# Edits to a nanobody designed against a DUF7674 domain-containing protein

Target, a DUF7674 domain-containing protein from Gammaproteobacteria: MTPHEFINSLLEACPDIDSEWQEHLDFWDGDIPGFYNDISVIVHYVLSKYRDNDFQDLENVALVVDLGLNSGNPETSELALIGFLEGILFVGSHENLSPINHKHWLRERSYCALVNLSEAFESLNNK

Starting nanobody (VHH): QVQLVESGGGLVQVGGSLRLSCVVSGSSSRPILMGWYRQAPGKRREMVADIIGQRTPIYAGSVKGRFTISRDNAKKTSYLQMNNVKPEDTGVYYCRLDQTNDYWGQGTQVTVSS

Computed backbone of the complex, before any changes:
């Protein structure tokens, strides 16, 4: 699974993202946003669905994230971890969410990676 | 309760073509992943192809360029087009949904003859 395929699969898991995605493309006005900018749009969309207690699409998102983490492609695994899961952690923290809030919808490997990211950030901040 | 029904298996000559279908019924909502596995006698079940959404196919190296996976979400059906078949393609073909590892069909036999 390539990074491009990972992003396309996340978009297909989010059938109602079209307006947010079109705004993203319009902002870049024909320029290539980059994979991490693309993932940021999806992270905000997913957290908005979480806030609305709309978990139906999150099951499919969770499957795609798990496939990306375990794809065997280092670029895709990094995008899933540092793009998506780190994004969930960082943006979610500004909304008073912690890793435990995501345990019920993330696949187990993704949840463990999220917890490991959270613990790593706490360790750096407590130097 | 989810049911998976494979069809389209049978006898096919080496170099020939065959199309397998899998109809999903009684499913919870929209599975993002549909796939095909196969098992030859005395071997472990192996992945043949997965399709994520409608646009992201993933193939085993042994079938890449010869097999094509597709899906029709309105019919809740996945398809495996098998072209230029080889003797090593012989086996029972199973369709799969990856909402859990428990959803397997009964399988359809494909036999490649010379």
């Amino acid at each position: 699974m390539t990074p491009h395929e990972f992003i396309n699969s996340l978009l297909e898991a989010c059938p109602d993202i079209d307006s947010e995605w079109q705004e993203h493309l319009d902002f870049w006005d024909g320029d290539i946003p980059g994979f991490y900018n693309d993932i940021s749009v999806i992270v905000h969309y997913v957290l908005s669905k979480y806030r609305d207690n709309d978990f139906q699409d999150l099951e499919n998102v969770a499957l795609v994230v798990d496939l990306g983490l375990n794809s065997g492609n280092p670029e895709t695994s990094e995008l899933a971890l540092i793009g998506f899961l780190e994004g969930i952690l960082f943006v979610g923290s500004h909304e008073n969410l912690s890793p435990i809030n995501h345990k019920h919808w993330l696949r187990e490997r993704s949840y463990c990676a999220l917890v490991n990211l959270s613990e790593a950030f706490e360790s750096l901040n407590n130097k | 309760q989810v049911q998976l029904v494979e069809s389209g298996g049978g006898l096919v000559q080496v170099g020939g073509s065959l199309r397998l279908s899998c109809v999903v019924s009684g499913s919870s909502s929209r599975p993002i992943l549909m796939g095909w596995y196969r098992q030859a006698p005395g071997k472990r079940r192996e992945m043949v192809a997965d399709i994520i959404g409608q646009r992201t196919p993933i193939y085993a190296g042994s079938v890449k360029g010869r097999f094509t996976i597709s899906r029709d979400n309105a019919k809740k059906t996945s398809y495996l087009q098998m072209n230029n078949v080889k003797p090593e393609d012989t086996g029972v073909y199973y369709c799969r949904l990856d909402q859990t590892n428990d959803y397997w069909g009964q399988g359809t036999q494909v036999t490649v003859s010379s």

The site on the target is mostly helical, comprising Glu5, Asn8, Ser9, Glu12, Ala13, Gln56, Asn60, Leu63, Val64, Asp66 and Leu67, with Met1 and Arg107 in loops. Residues are numbered sequentially along each chain, not by an antibody scheme. All structures and binding outcomes here are computed rather than measured.

In the starting binder's CDR1, Arg30 forms a salt bridge with target Asp57 and a backbone hydrogen bond with Asn60, while Ile32 rests against target Glu12, Ala13, Asn60 and Leu63. In CDR2, Ile52 meets target Leu67, Gln54 and Arg55 engage target Glu12, and Thr56 lies against target Glu5 and Ser9. In CDR3, Asp98 shares a backbone hydrogen bond with target Arg107.

Each design is built from, and compared with, the best sequence so far, called the template.

## Design 1: I52F

Swapped into the template, I52F is predicted to impair binding severely. Binder Ile52 makes a hydrophobic contact with target Leu67, whereas the Phe52 variant cannot be placed reliably on the target. The rigid ring may be too bulky for this spot. The starting sequence remains the template.

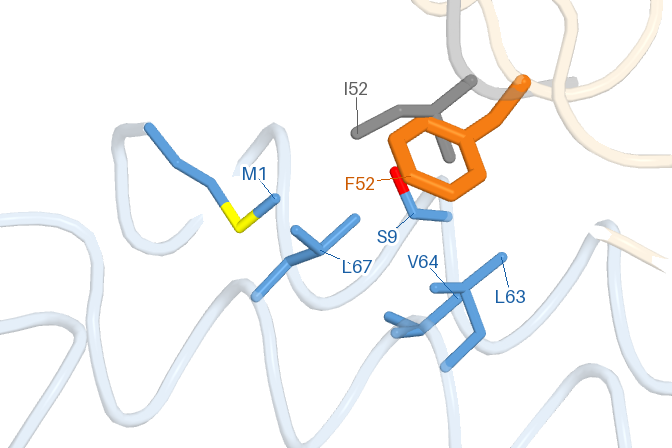
I52F near target Met1, Ser9, Leu63, Val64 and Leu67, with the old side chain in gray, the new one in orange and target residues in blue. Each close-up shows one of several predicted models, with close polar atoms joined by dashes; only those that persist from model to model count as bonds in the text.

## Design 2: T56V + Q99N

Adding T56V + Q99N should make binding tighter. Binder Thr56 lies against target Glu5 and hydrogen-bonds to Ser9. Valine keeps the branched shape without the hydroxyl, and rests on target Glu5 and Asn8. In CDR3, Gln99 grazes target Glu59 and Arg107, while the shorter Asn99 grazes Leu63 and Arg107.

Elsewhere, binder Arg30 loses its hydrogen bond to target Asn60, Ile32 leaves target Ala13, and Ile52 leaves target Leu67. These contacts do not readily explain the gain, and neither edit can be credited alone. Both are carried forward.

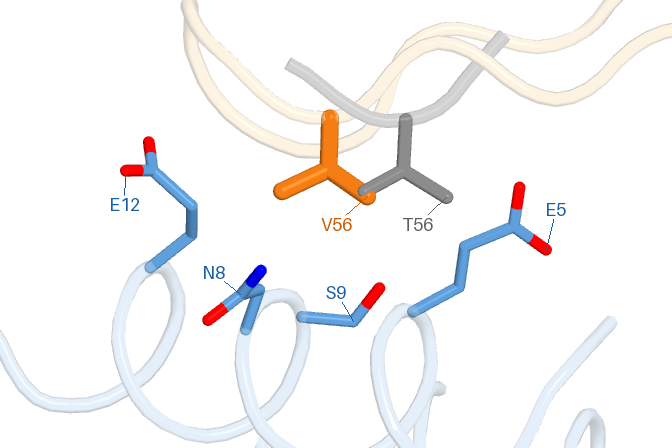
T56V with target Glu5, Asn8, Ser9 and Glu12.

## Design 3: R55M

R55M is expected to make the binder far less potent. Binder Arg55 lies along target Glu12 and forms a salt bridge with it. Methionine offers length without charge, and the variant has no dependable modelled position, suggesting that a purely hydrophobic side chain suits this acidic spot poorly. Arg55 stays.

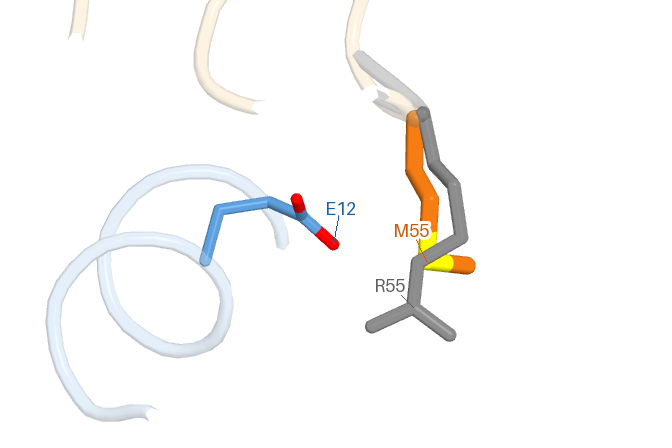
R55M, overlaid on the template's pose, with target Glu12.

## Design 4: I32F

The sequence containing I32F is predicted to bind more tightly. Binder Ile32 touches target Glu12, Asn60 and Leu63. Phe32 keeps these partners and extends to Ala13 and Val64, while neighbouring binder Leu33 gains contact with target Leu63. The ring probably covers this partly hydrophobic helical surface more completely. This design becomes the template.

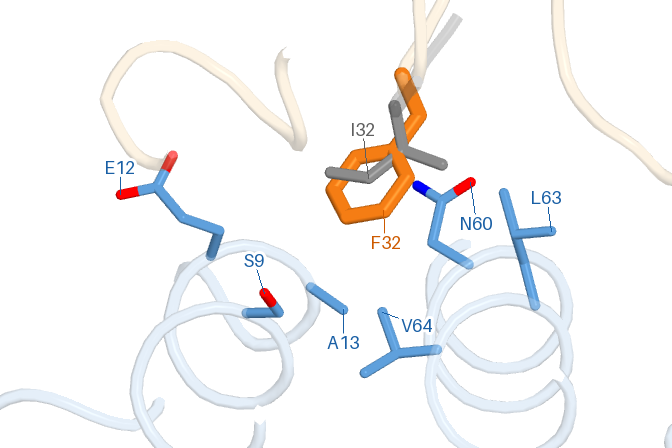
I32F with target Ser9, Glu12, Ala13, Asn60, Leu63 and Val64.

## Design 5: I52F

Introduced into the new template, I52F sharply impairs computed binding. Binder Ile52 now sits against target Ser9, and Phe52 reaches further, to Met1, Val64 and Leu67. However, binder Phe32 loses target Leu63, and binder Ile58 loses target Met1. The ring may gain its contacts by displacing its neighbours. The edit is dropped.

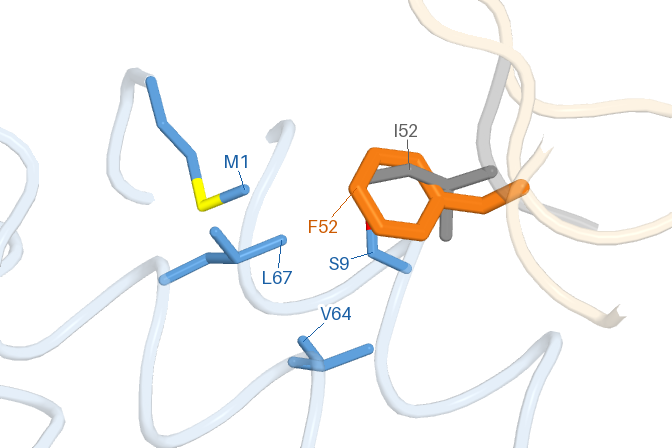
I52F with target Met1, Ser9, Val64 and Leu67.

## Design 6: L33I + G53H

Adding L33I + G53H should make binding much weaker. Binder Leu33 rests on target Leu63, and Gly53 just brushes target Glu12. No credible complex emerges for the variant. Branching nearer the backbone could disturb position 33, or histidine could crowd a place suited to glycine, but the effects cannot be separated. Neither edit is kept.

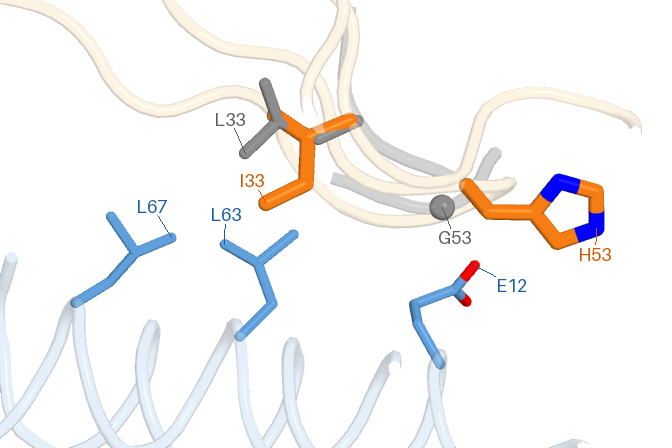
L33I + G53H, overlaid on the template's pose, with target Glu12, Leu63 and Leu67.

## Design 7: D98E

D98E is predicted to render the binder less potent. Binder Asp98 only skims target Leu63. The longer Glu98 settles against it and forms a salt bridge with target Arg107, while binder Thr100 gains a hydrogen bond to target Glu59. These apparently favorable contacts leave the decline unexplained. Asp98 is retained.

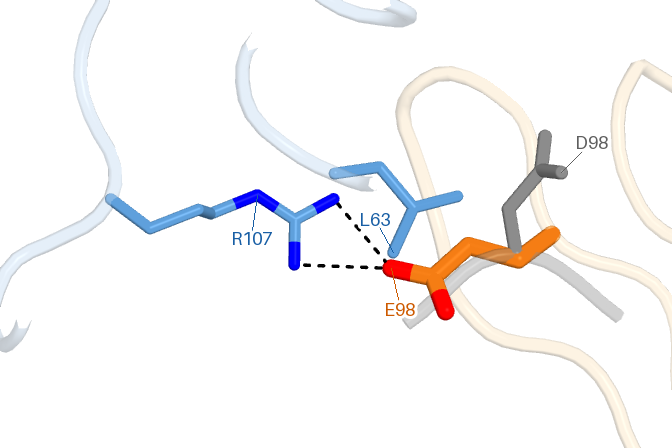
D98E with target Leu63 and Arg107.

## Design 8: I52M

The sequence containing I52M is modelled as binding far more loosely. Binder Met52 keeps isoleucine's contact with target Ser9 and adds Leu67, but the binder shifts and its Phe32 loses target Leu63. Like phenylalanine, methionine reaches further than isoleucine, so extra length here may unseat the rest of the interface. The template is unchanged.

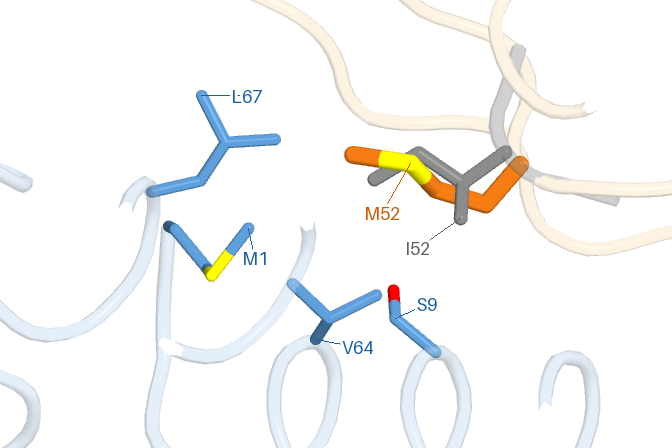
I52M with target Met1, Ser9, Val64 and Leu67.

## Design 9: V56Y

Swapped into the template, V56Y greatly reduces predicted binding. Binder Val56 now lies against target Asn8 and Glu12. Tyr56 keeps both, adds Glu5 and hydrogen-bonds to Asn8, but binder Ile58 loses target Met1. A large ring may keep this part of CDR2 from sitting close to the helix. Val56 stays.

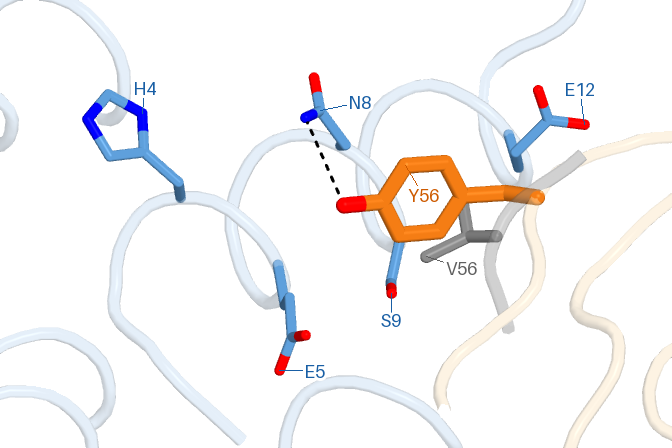
V56Y with target His4, Glu5, Asn8, Ser9 and Glu12.

## Design 10: F32Q + N99S

Adding F32Q + N99S should weaken binding substantially. Binder Phe32 covers the target patch around Ala13, Leu63 and Val64, and Asn99 now also rests on Leu63. The variant finds no convincing placement. Polar glutamine plausibly covers this patch less well, although the shorter serine may contribute too. Both edits are discarded.

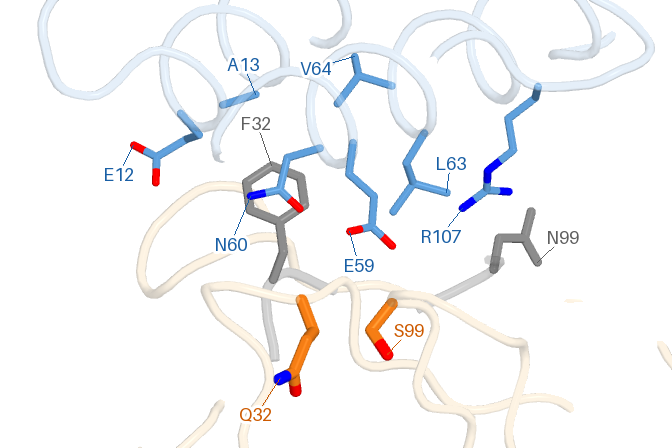
F32Q + N99S, overlaid on the template's pose, with target Glu12, Ala13, Glu59, Asn60, Leu63, Val64 and Arg107.

## Design 11: R55N + V56A

R55N + V56A is expected to leave the binder less potent. Binder Asn55 lacks arginine's salt bridge and scarcely reaches target Glu12. Ala56 only brushes target Asn8, Ser9 and Glu12, where valine sits firmly against Asn8 and Glu12. Shortening either side chain could account for the decline. The penalty is milder than for R55M, so the lost charge alone probably does not set its size. The template stands.

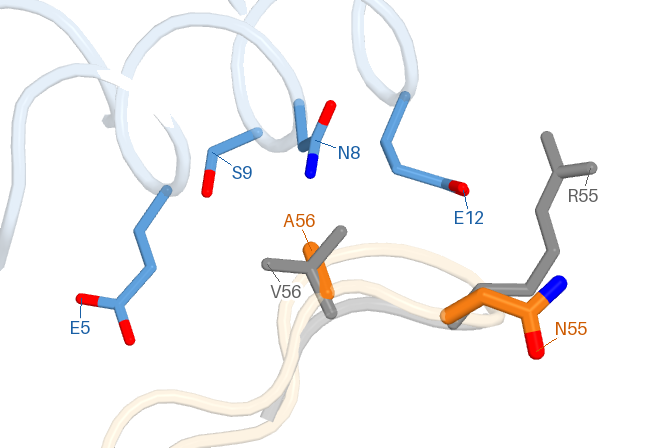
R55N + V56A with target Glu5, Asn8, Ser9 and Glu12.

## Design 12: I52S + I58L

The sequence containing I52S + I58L is predicted to bind much more loosely. In the template, binder Ile52 meets target Ser9, and Ile58 meets target Met1 and Glu5. The variant's position is uncertain. Serine removes hydrophobic bulk and leucine moves a branch point, and either might spoil the fit. Both isoleucines stay.

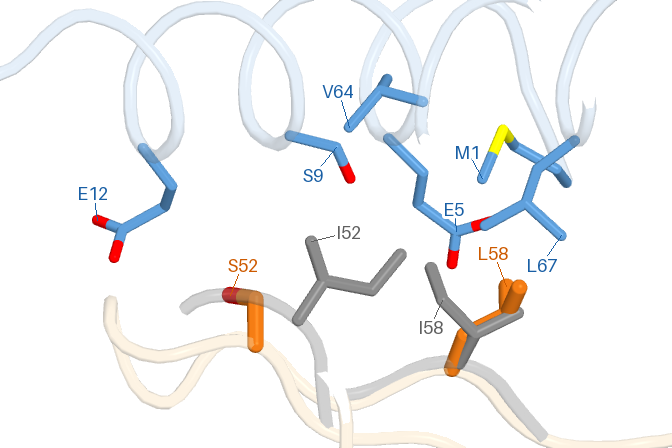
I52S + I58L, overlaid on the template's pose, with target Met1, Glu5, Ser9, Glu12, Val64 and Leu67.

## Design 13: I58Y

Placed in the template, I58Y severely impairs computed binding. Binder Ile58 lies against Met1 and Glu5 at the target's N-terminus, while Tyr58 yields no trustworthy complex. This edge of the site seems to prefer isoleucine's compact shape to a long aromatic group. The edit is not kept.

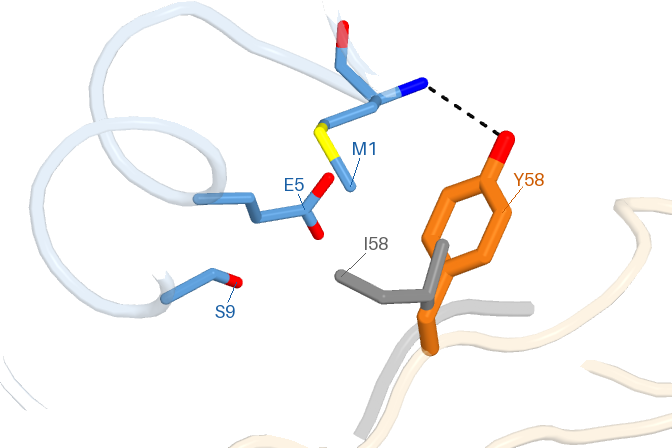
I58Y with target Met1, Glu5 and Ser9.

## Design 14: S29R + N101D

Adding S29R + N101D should make binding tighter. Binder Ser29 in CDR1 has no stable target contact, and Arg29 only grazes target Gln56. Position 101 in CDR3 makes no lasting contact as either residue. Binder Asp98, however, recovers its backbone hydrogen bond with target Arg107. The benefit may be indirect, through loop shape or charge, and cannot be assigned to either edit. Both enter the template.

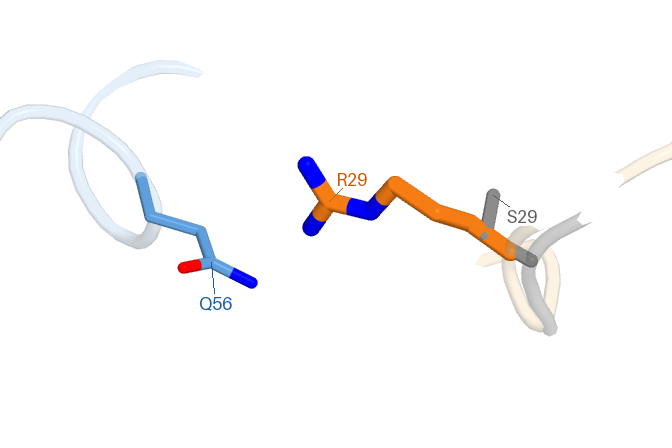
S29R with target Gln56.

## Design 15: I52F + D98V

I52F + D98V is predicted to render the binder far less potent. In the template, binder Ile52 touches target Ser9 and Asp98 has its backbone hydrogen bond with target Arg107. The variant cannot be positioned with confidence. I52F alone is strongly unfavorable in earlier templates, so valine's part is unclear. Neither edit is carried forward.

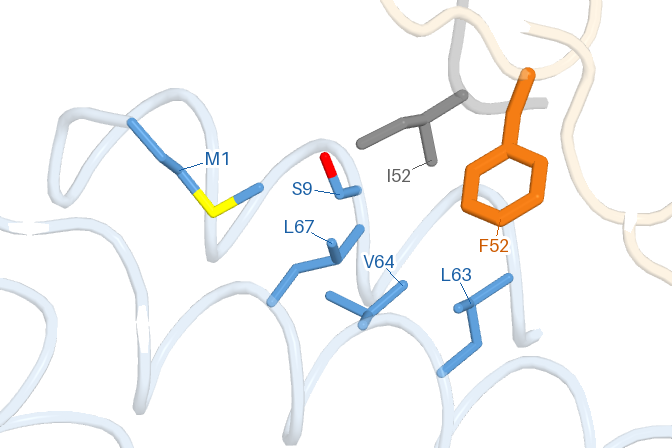
I52F, overlaid on the template's pose, with target Met1, Ser9, Leu63, Val64 and Leu67.

## Design 16: I52F

The sequence containing only I52F is predicted to bind far more loosely than the template. Binder Phe52 again extends beyond target Ser9 to Met1, Val64 and Leu67, and this time binder Asp98 loses its hydrogen bond with target Arg107. The ring again appears to disturb the wider fit, and D98V is not needed for a large loss. Ile52 stays.

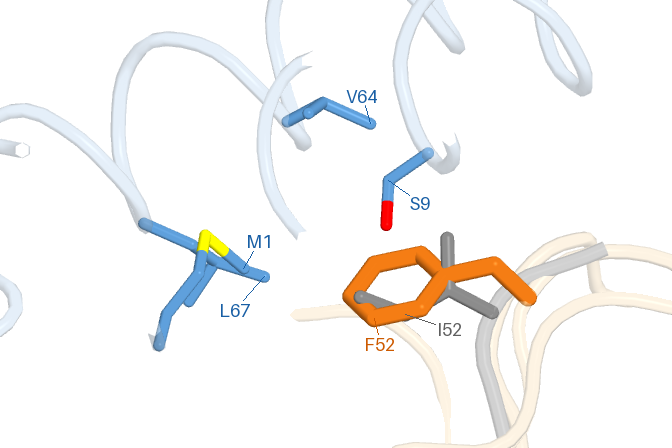
I52F with target Met1, Ser9, Val64 and Leu67.

## Design 17: F32W + R55G

Swapped into the template, F32W + R55G is expected to impair binding severely. Binder Phe32 spans target Glu12, Ala13, Asn60, Leu63 and Val64, and Arg55 pairs with target Glu12. No reliable arrangement is found for the variant. Glycine removes the salt bridge and tryptophan may overfill the patch, but their contributions are unresolved. The template is retained.

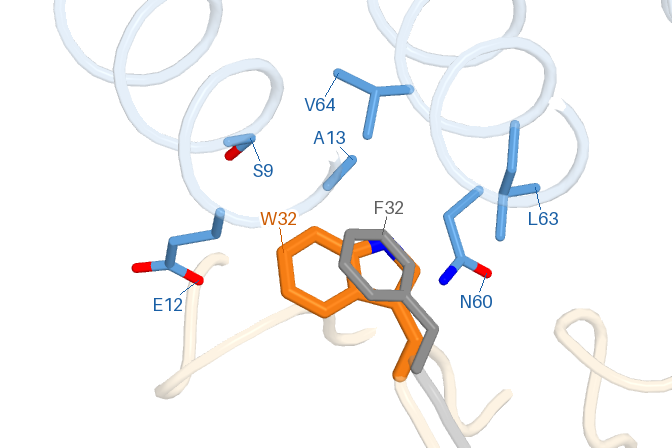
F32W with target Ser9, Glu12, Ala13, Asn60, Leu63 and Val64.

## The resulting binder

Design 14 is the best overall, carrying S29R + I32F + T56V + Q99N + N101D. It is predicted to bind far better than the starting nanobody, with moderate confidence in the modelled interface.

Final sequence: QVQLVESGGGLVQVGGSLRLSCVVSGSSRRPFLMGWYRQAPGKRREMVADIIGQRVPIYAGSVKGRFTISRDNAKKTSYLQMNNVKPEDTGVYYCRLDNTDDYWGQGTQVTVSS

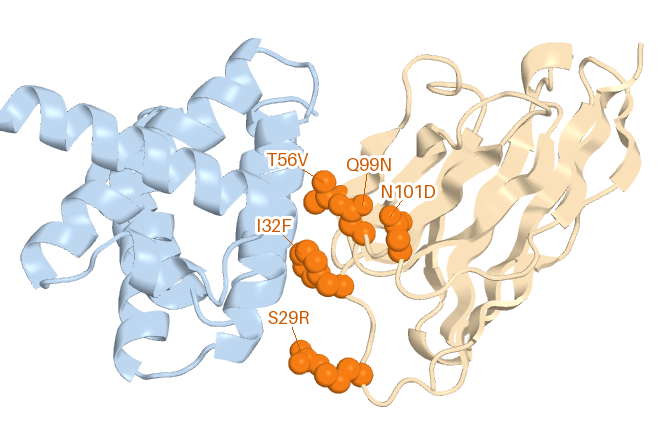
The final complex, with the target in pale blue, the binder in pale orange and side chains that differ from the start as orange spheres.

## What the target wants from a binder

The predictions favor phenylalanine at binder position 32, covering the target patch around Ala13, Leu63 and Val64. It is the only improvement isolated by a single edit. Binder Leu33 and Asn99 add contact with target Leu63.

Along the target's N-terminal helix, they favor positively charged Arg55 against Glu12, supported by a backbone hydrogen bond from binder Gln54. Around these, compact branched side chains fare best: binder Ile52 on target Ser9, Val56 on target Asn8 and Glu12, and Ile58 on target Met1 and Glu5. Near target Arg107, binder Asp98 is preferred to glutamate. Arg29 + Asp101 is favored as a pair, despite little direct contact.

The predictions argue against phenylalanine or methionine at binder position 52, methionine at 55, and tyrosine at 56 or 58. Several disfavored edits add contacts of their own while others are lost elsewhere, so each edit is best judged by how the whole interface fits.